# Designing a minibinder against transcription elongation factor GreA

Target, bacterial GreA: MSKKHLLTQEGLEKLKKELDLLTGQRRKEVIERIQEAVAHGDLSENADYAQAKEEQSFIEGRIQELEEILKNAEIIKAGGHSNIVTVGSTVKVHANGSERSYTIVGSNEANPAAGKISNESVVGQKLLGSKRGDKVSIETPGGKSMYEVLEIS

Starting binder: SEEEFKKKEEILSIVAKRLREKYNEDNEEELQKAINEMAKAILSLLKKGFDFDEIYEVIAMGYPYERVKRIYYALAKLDPKYADIVEKQFGQ

Predicted structure:
């Protein structure tokens, strides 16, 4: 059974748009670059051909990944309330002398700069299942970093 | 403080950029390349004087333990002066 990929509805739509771009425009563009390089002759020393083939490999690999993600997508609702941190929760924590809010998301939507942390990450795993008032520790090279759960929404 | 907030934001921005880079996870060569690029970004932050633990916490928000371990061993390979701290954190 393939891994389920947790996505918000917005995340699903973003990945669908990316897949459409890759399978349409990007794939066509790289094929044309390869065809142009072939038309110029000696492919063994042609840097444009080598770059185009590398890009093609990346595009085809990303298409396969997106198709698998979308096939196995499970939609989660952003936000919610509960007594327990789940995927989709926004958690207000006190850590390192300050308060911060993080939303637990699937790995495909992770963006720590936007406050979105992966449910599969070290920190995300420690926060999942926590309740308001819980203290969660993350081991670091310098010791422990403590996260106190203040609010769940 | 405002200065600590700005430093944290810089770490988050650089790490977030690398987290958004797309690669085929099933292709070991592409995966290892992404790991090496993250290790280079971490080294750059360390050379600028950013705190090792603060960088680690941000990496730990984006990746599972085994991926974090691979990234930090790649860091130790890039600059051996970090080998002892990495082995202390991830050694078994």
């Amino acid at each position: 059974m393939s891994k389920k990929h947790l996505l918000t509805q917005e995340g699903l739509e973003k990945l669908k748009k990316e897949l459409d771009l890759l399978t349409g425009q990007r794939r066509k563009e790289v094929i044309e670059r390869i065809q142009e390089a072939v038309a110029h002759g000696d492919l063994s020393e042609n840097a444009d051909y080598a770059q185009a083939k590398e890009e093609q490999s990346f595009i085809e690999g990303r298409i396969q990944e997106l198709e698998e993600i979308l096939k196995n997508a499970e939609i989660i609702k952003a936000g919610g309330h509960s007594n327990i941190v789940t995927v989709g929760s926004t958690v207000k924590v006190h850590a390192n002398g300050s308060e911060r809010s993080y939303t637990i998301v699937g790995s495909n939507e992770a963006n720590p700069a936007a406050g979105k942390i992966s449910n599969e990450s070290v920190v995300g795993q420690k926060l999942l299942g926590s309740k308001r008032g819980d203290k969660v520790s993350i081991e670091t090279p310098g010791g422990k970093s403590m996260y106190e759960v203040l609010e769940i929404s | 403080s405002e200065e600590e907030f700005k430093k944290k934001e810089e770490i988050l921005s650089i790490v977030a950029k690398r987290l958004r880079e797309k690669y085929n996870e099933d292709n070991e060569e592409e995966l290892q390349k992404a790991i090496n690029e993250m290790a280079k970004a971490i080294l750059s932050l360390l050379k600028k004087g950013f705190d090792f633990d603060e960088i680690y916490e941000v990496i730990a928000m984006g990746y599972p333990y085994e991926r974090v371990k691979r990234i930090y061993y790649a860091l130790a390979k890039l600059d051996p002066k970090y080998a002892d701290i990495v082995e202390k954190q991830f050694g078994q």

Every structure and binding outcome here is a prediction, based on a computed model of the interface rather than on measurement.

## Step 1: V58->T

The binder carrying V58->T was predicted to match the baseline, the best design so far, in binding GreA. In the binder's helix 3, valine and the similarly shaped threonine both just grazed target P112, so the added hydroxyl apparently mattered little. V58 was retained.

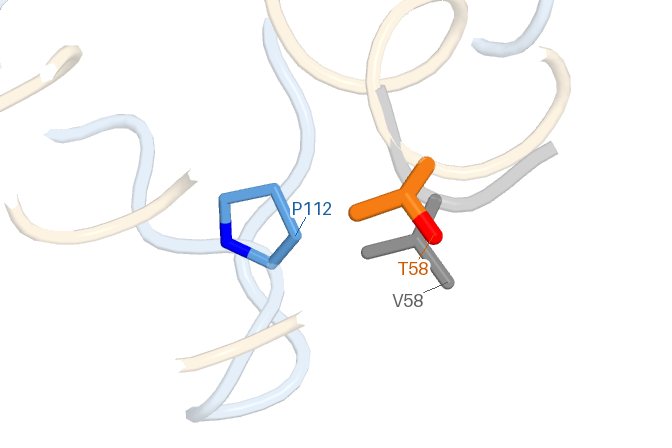
V58->T beside target P112, with the old side chain gray, the new one orange and target residues blue. Each close-up shows one of several predicted models, with close polar atoms joined by dashes; some don't hold up in repeat predictions, and the text doesn't count them.

## Step 2: L19->V

The L19->V variant gained predicted affinity. Leucine in helix 1 had rested against target P112, whereas valine reached both P112 and A110. The shorter side chain may have let the helix settle closer to this target loop. This variant became the baseline.

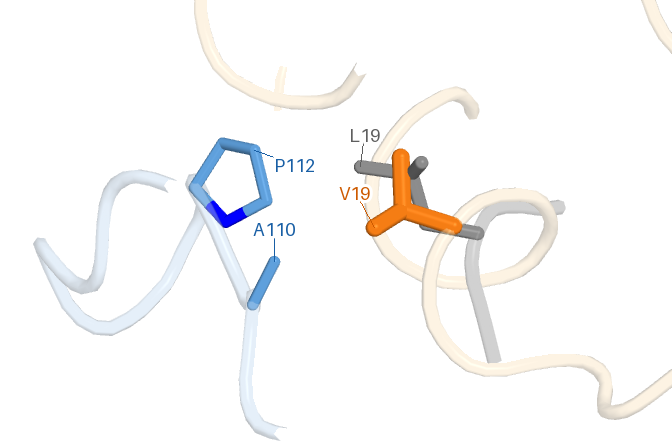
L19->V with target A110 and P112.

## Step 3: S13->I, Y23->E, N24->A, E57->Q

Together, S13->I, Y23->E, N24->A and E57->Q reduced predicted affinity. Binder I13 pressed more fully against target A113, while positions 23 and 24, already peripheral, lost faint contacts. In helix 3, Q57 kept glutamate's hydrogen bonds to target S145 and Y147 and touched T140, but lost the bond to N96. A neutral amide may be a weaker partner here, although no mutation was isolated. All were discarded.

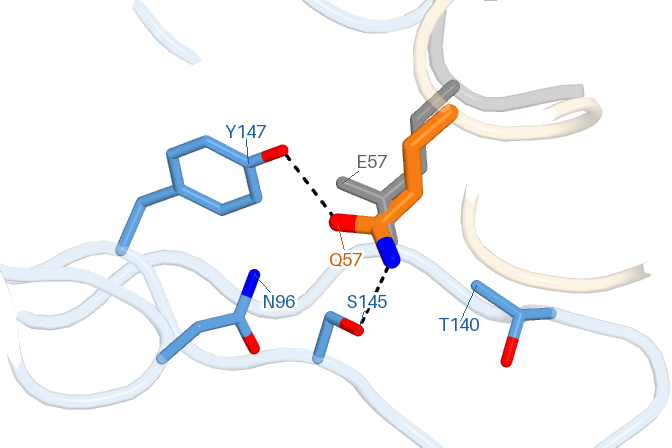
E57->Q with target N96, T140, S145 and Y147.

## Step 4: E9->Y, I11->V

The pair E9->Y and I11->V seemed to help modeled binding. Neither helix 1 position had touched the target steadily, and now only Y9 brushed target A113. However, binder F5 gained contact with A113, and K6 with A113 and A114, suggesting that the helix had shifted. Both mutations entered the baseline, with their separate contributions unknown.

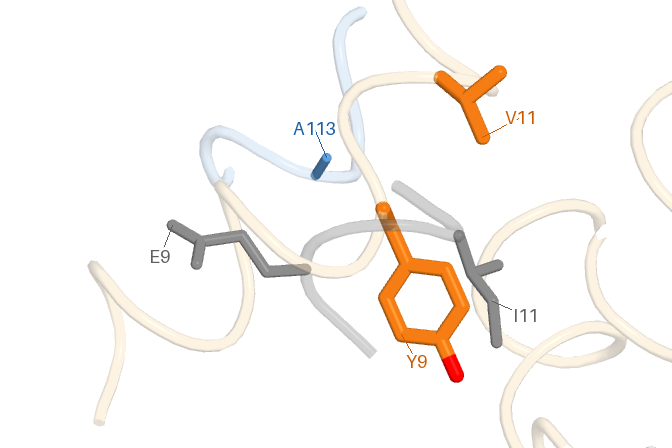
E9->Y and I11->V with target A113.

## Step 5: A60->Y

Relative to the baseline, A60->Y strongly disfavored complex formation in the model. Alanine in helix 3 had hydrogen-bonded through its backbone to target S121, V122 and V123. Tyrosine reached target I138 but lost the S121 bond, while binder E57 exchanged contact with T140 for a salt bridge to R100. The bulky ring probably disturbed a close backbone fit, and A60 stayed.

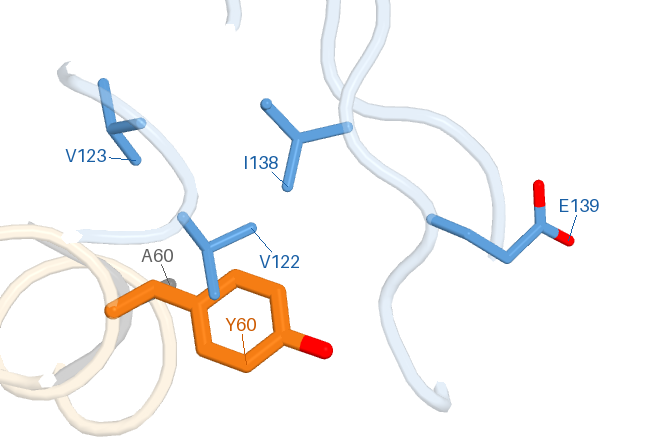
A60->Y with target V122, V123, I138 and E139.

## Step 6: Y9->Q

With Y9->Q, predicted binding went down. Glutamine lay against target P112 and A113, more contact than tyrosine had made, and binder S13 gained a hydrogen bond to the A113 backbone. Binder F5 and K6, however, lost their hold on that loop. The trade was apparently unfavorable in this setting, so the baseline kept Y9.

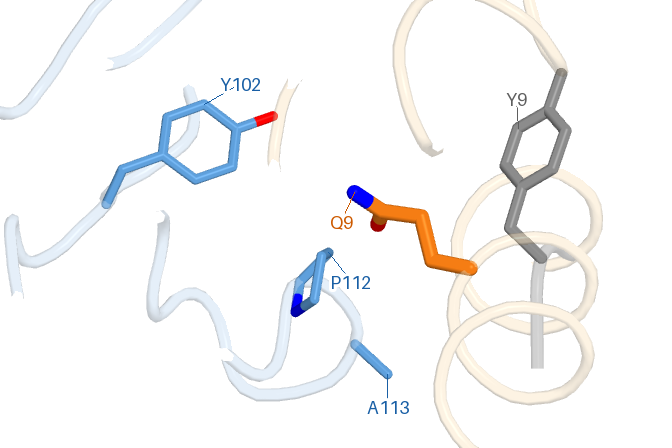
Y9->Q with target Y102, P112 and A113.

## Step 7: M61->L

The binder carrying M61->L was predicted to underperform the baseline by a wide margin. Methionine in helix 3 had nestled among target Y102, P112, I117, V123 and Y147. Leucine lost Y147 and the backbone hydrogen bond to S118, and neighboring binder A60 lost its bond to target S121. This pocket probably needs methionine's length and flexibility, which a branched side chain cannot supply. M61 was retained.

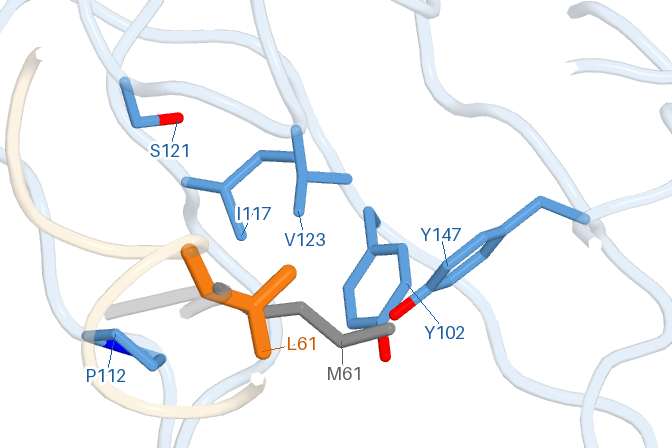
M61->L with target Y102, P112, I117, S121, V123 and Y147.

## Step 8: F52->Y

The F52->Y variant lost predicted affinity. Either ring in helix 3 lay against target P141, but with tyrosine, binder Q89 lost its hydrogen bond to the E139 backbone and its contact with T140. The extra hydroxyl may have unsettled the fit around this target loop. F52 stayed.

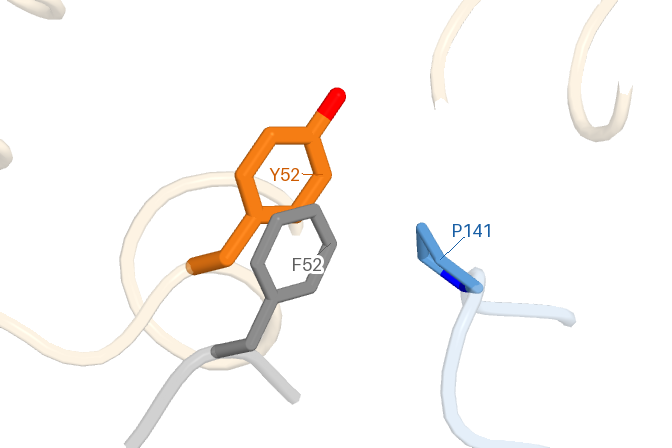
F52->Y with target P141.

## Step 9: K6->M

The K6->M mutation sharply reduced predicted affinity. Lysine in helix 1 had contacted target A113 and A114, whereas methionine met A113 and Y102. Elsewhere, contacts came and went, and binder M61 lost target Y147. Disturbance of that pocket may have contributed, though the contacts did not clearly explain so large a drop. The mutation was discarded.

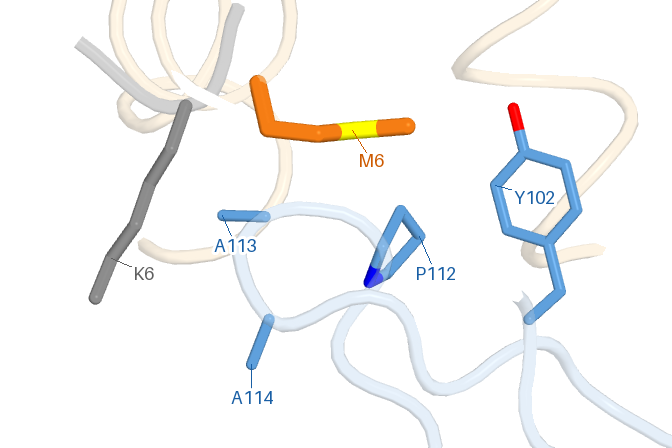
K6->M with target Y102, P112, A113 and A114.

## Step 10: Y9->Q, K17->I, G62->L, Q89->F

The combination of Y9->Q, K17->I, G62->L and Q89->F seemed to help modeled binding and became the baseline. Binder Q9 hydrogen-bonded to the target P112 backbone, I17 made a new contact with N111, and L62 covered P112, which glycine had only grazed. In helix 5, F89 gave up glutamine's hydrogen bond but lay along target E139, T140 and P141.

Binder F5 and K6 again left target A113, while E2 gained a hydrogen bond to S98 and a salt bridge to R100. Added nonpolar contact plausibly helped, but no single mutation could be credited. Y9->Q had been unfavorable alone, so it either depended on its companions or was outweighed by them.

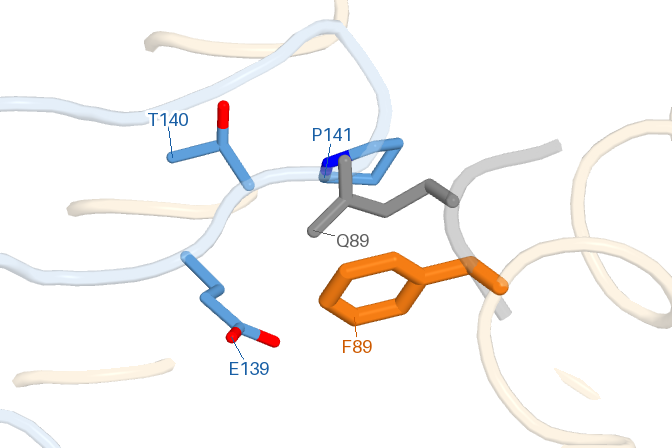
Q89->F with target E139, T140 and P141.

## Step 11: I17->Y, R20->Q, F52->Y, Y56->H

Relative to the baseline, I17->Y, R20->Q, F52->Y and Y56->H together disfavored the modeled complex. In helix 1, Y17 lost target N111, and Q20 lacked the hydrogen bonds that arginine had made to the backbone of S107, N108 and A110. Binder Y52 and H56 stayed against target P141, with H56 adding a bond to the E139 backbone. Losing arginine's reach was a plausible cause, but F52->Y had already been unfavorable alone. None was kept.

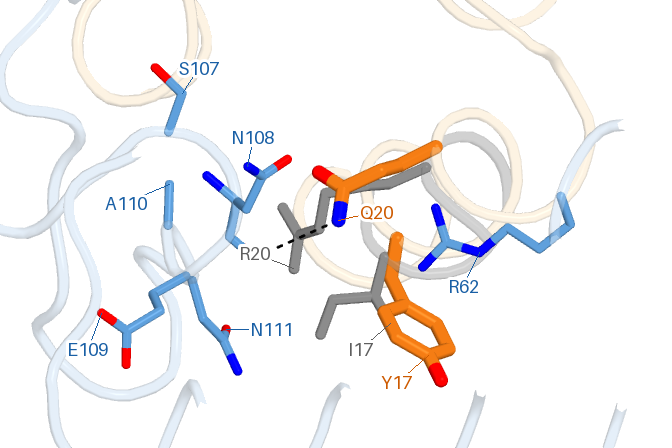
R20->Q and I17->Y with target R62, S107, N108, E109, A110 and N111.

## Step 12: E21->P

With E21->P, predicted binding went down. The mutation removed a negative charge near target E18, leaving a proline that skimmed E65. However, binder S13, I17 and R20 lost interactions with target A113, N111 and R62, respectively. Proline lacks the backbone NH used in helical hydrogen bonding and probably distorted helix 1. E21 stayed.

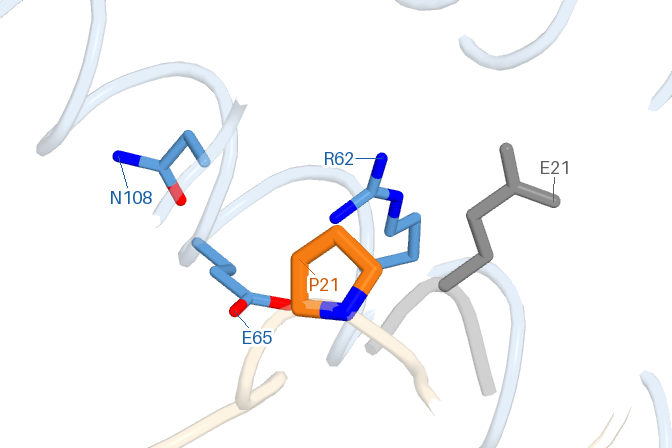
E21->P with target R62, E65 and N108, the old binder overlaid on the new pose.

## Step 13: V68->I

The binder carrying V68->I was predicted to bind about as well as the baseline. The larger side chain in helix 4 made firmer contact with target V122, while binder R20 lost its hydrogen bond to target R62. These changes may have offset each other, and V68 was retained.

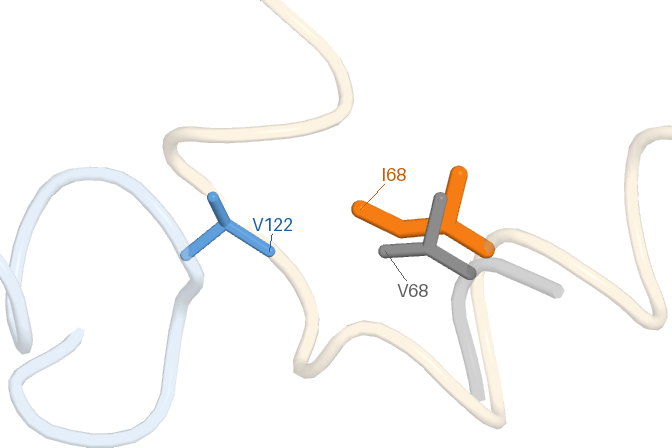
V68->I with target V122.

## Step 14: R20->D, E21->D, N24->G, D53->E

The variant with R20->D, E21->D, N24->G and D53->E lost much of its predicted affinity. Binder D20 lacked all of arginine's hydrogen bonds, D21 made only glancing contacts, G24 made no steady ones, and E2 and S13 lost their bonds to the target. In helix 3, E53 kept aspartate's contacts and added a hydrogen bond to target T140. A short acid is poorly suited to binding backbone carbonyls, making R20->D a likely but unproven contributor. The set was discarded.

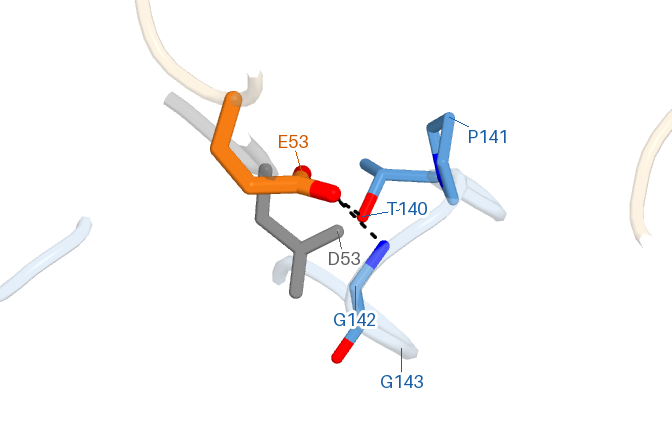
D53->E with target T140, P141, G142 and G143.

## Step 15: D53->L, Y65->D

Together, D53->L and Y65->D reduced predicted affinity. Binder D53 had touched target T140 and hydrogen-bonded to the G142 backbone, whereas leucine lay against P141 and G142 without that bond. Position 65 in helix 4 only brushed target V122 in either form. The lost hydrogen bond may have mattered, but the mutations were not separated, and neither was kept.

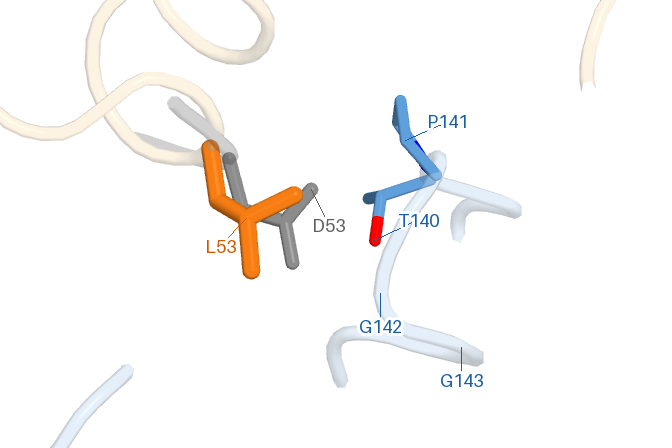
D53->L with target T140, P141, G142 and G143.

## Step 16: K8->I, E10->K, K47->R, E66->R

The combination of K8->I, E10->K, K47->R and E66->R seemed neutral for modeled binding. Binder positions 8 and 47 still made no steady contact, and position 10 still grazed target A113. In helix 4, R66 formed a new salt bridge with target E65 but also approached the positively charged R62, so attraction and repulsion may have canceled. The baseline was unchanged.

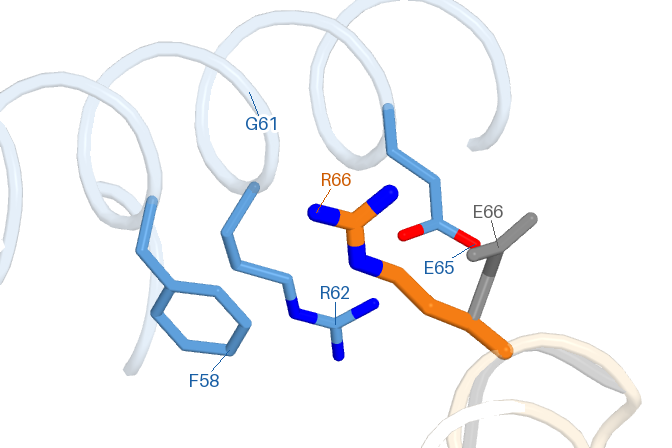
E66->R with target F58, G61, R62 and E65, the old binder overlaid on the new pose.

## The resulting design

The best design came from step 10 and carried E9->Q, I11->V, K17->I, L19->V, G62->L and Q89->F. It was predicted to bind far better than the starting binder, with a confidently modeled interface.

Final binder: SEEEFKKKQEVLSIVAIRVREKYNEDNEEELQKAINEMAKAILSLLKKGFDFDEIYEVIAMLYPYERVKRIYYALAKLDPKYADIVEKFFGQ

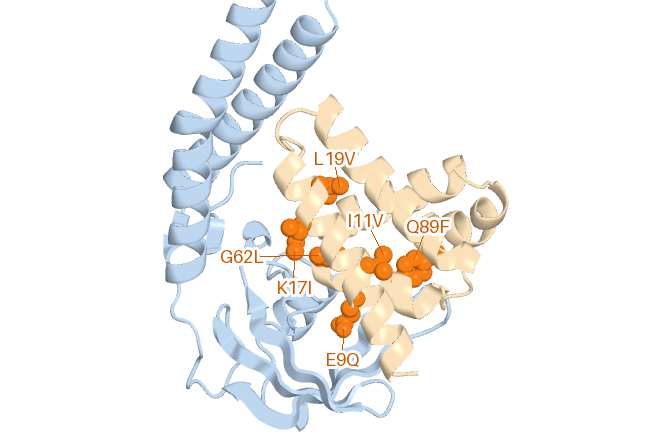
The final complex, with the target pale blue, the binder pale orange and side chains that differ from the start as orange spheres.

## What the predictions favor against GreA

The predictions favored a close fit by the binder's helix 3, with small A60 allowing backbone hydrogen bonds to target S121, V122 and V123, and flexible M61 reaching the pocket lined by Y102, I117 and Y147. Around target P141, the best design used aromatic F52, Y56 and F89, with acidic D53 and E57 accepting nearby hydrogen bonds.

Along the target's loop around P112, valine was preferred to leucine at binder position 19. Nonpolar I17 and L62, polar Q9 and the long hydrogen-bond donor R20 also belonged to the favored interface, although the support for them came from combined mutations.

The predictions argued against a bulky ring at binder position 60, leucine at 61, tyrosine at 52, methionine at 6 and proline at 21. Sets that removed R20, D53 or E57 also fared worse, and an added contact or salt bridge did not by itself ensure better predicted binding.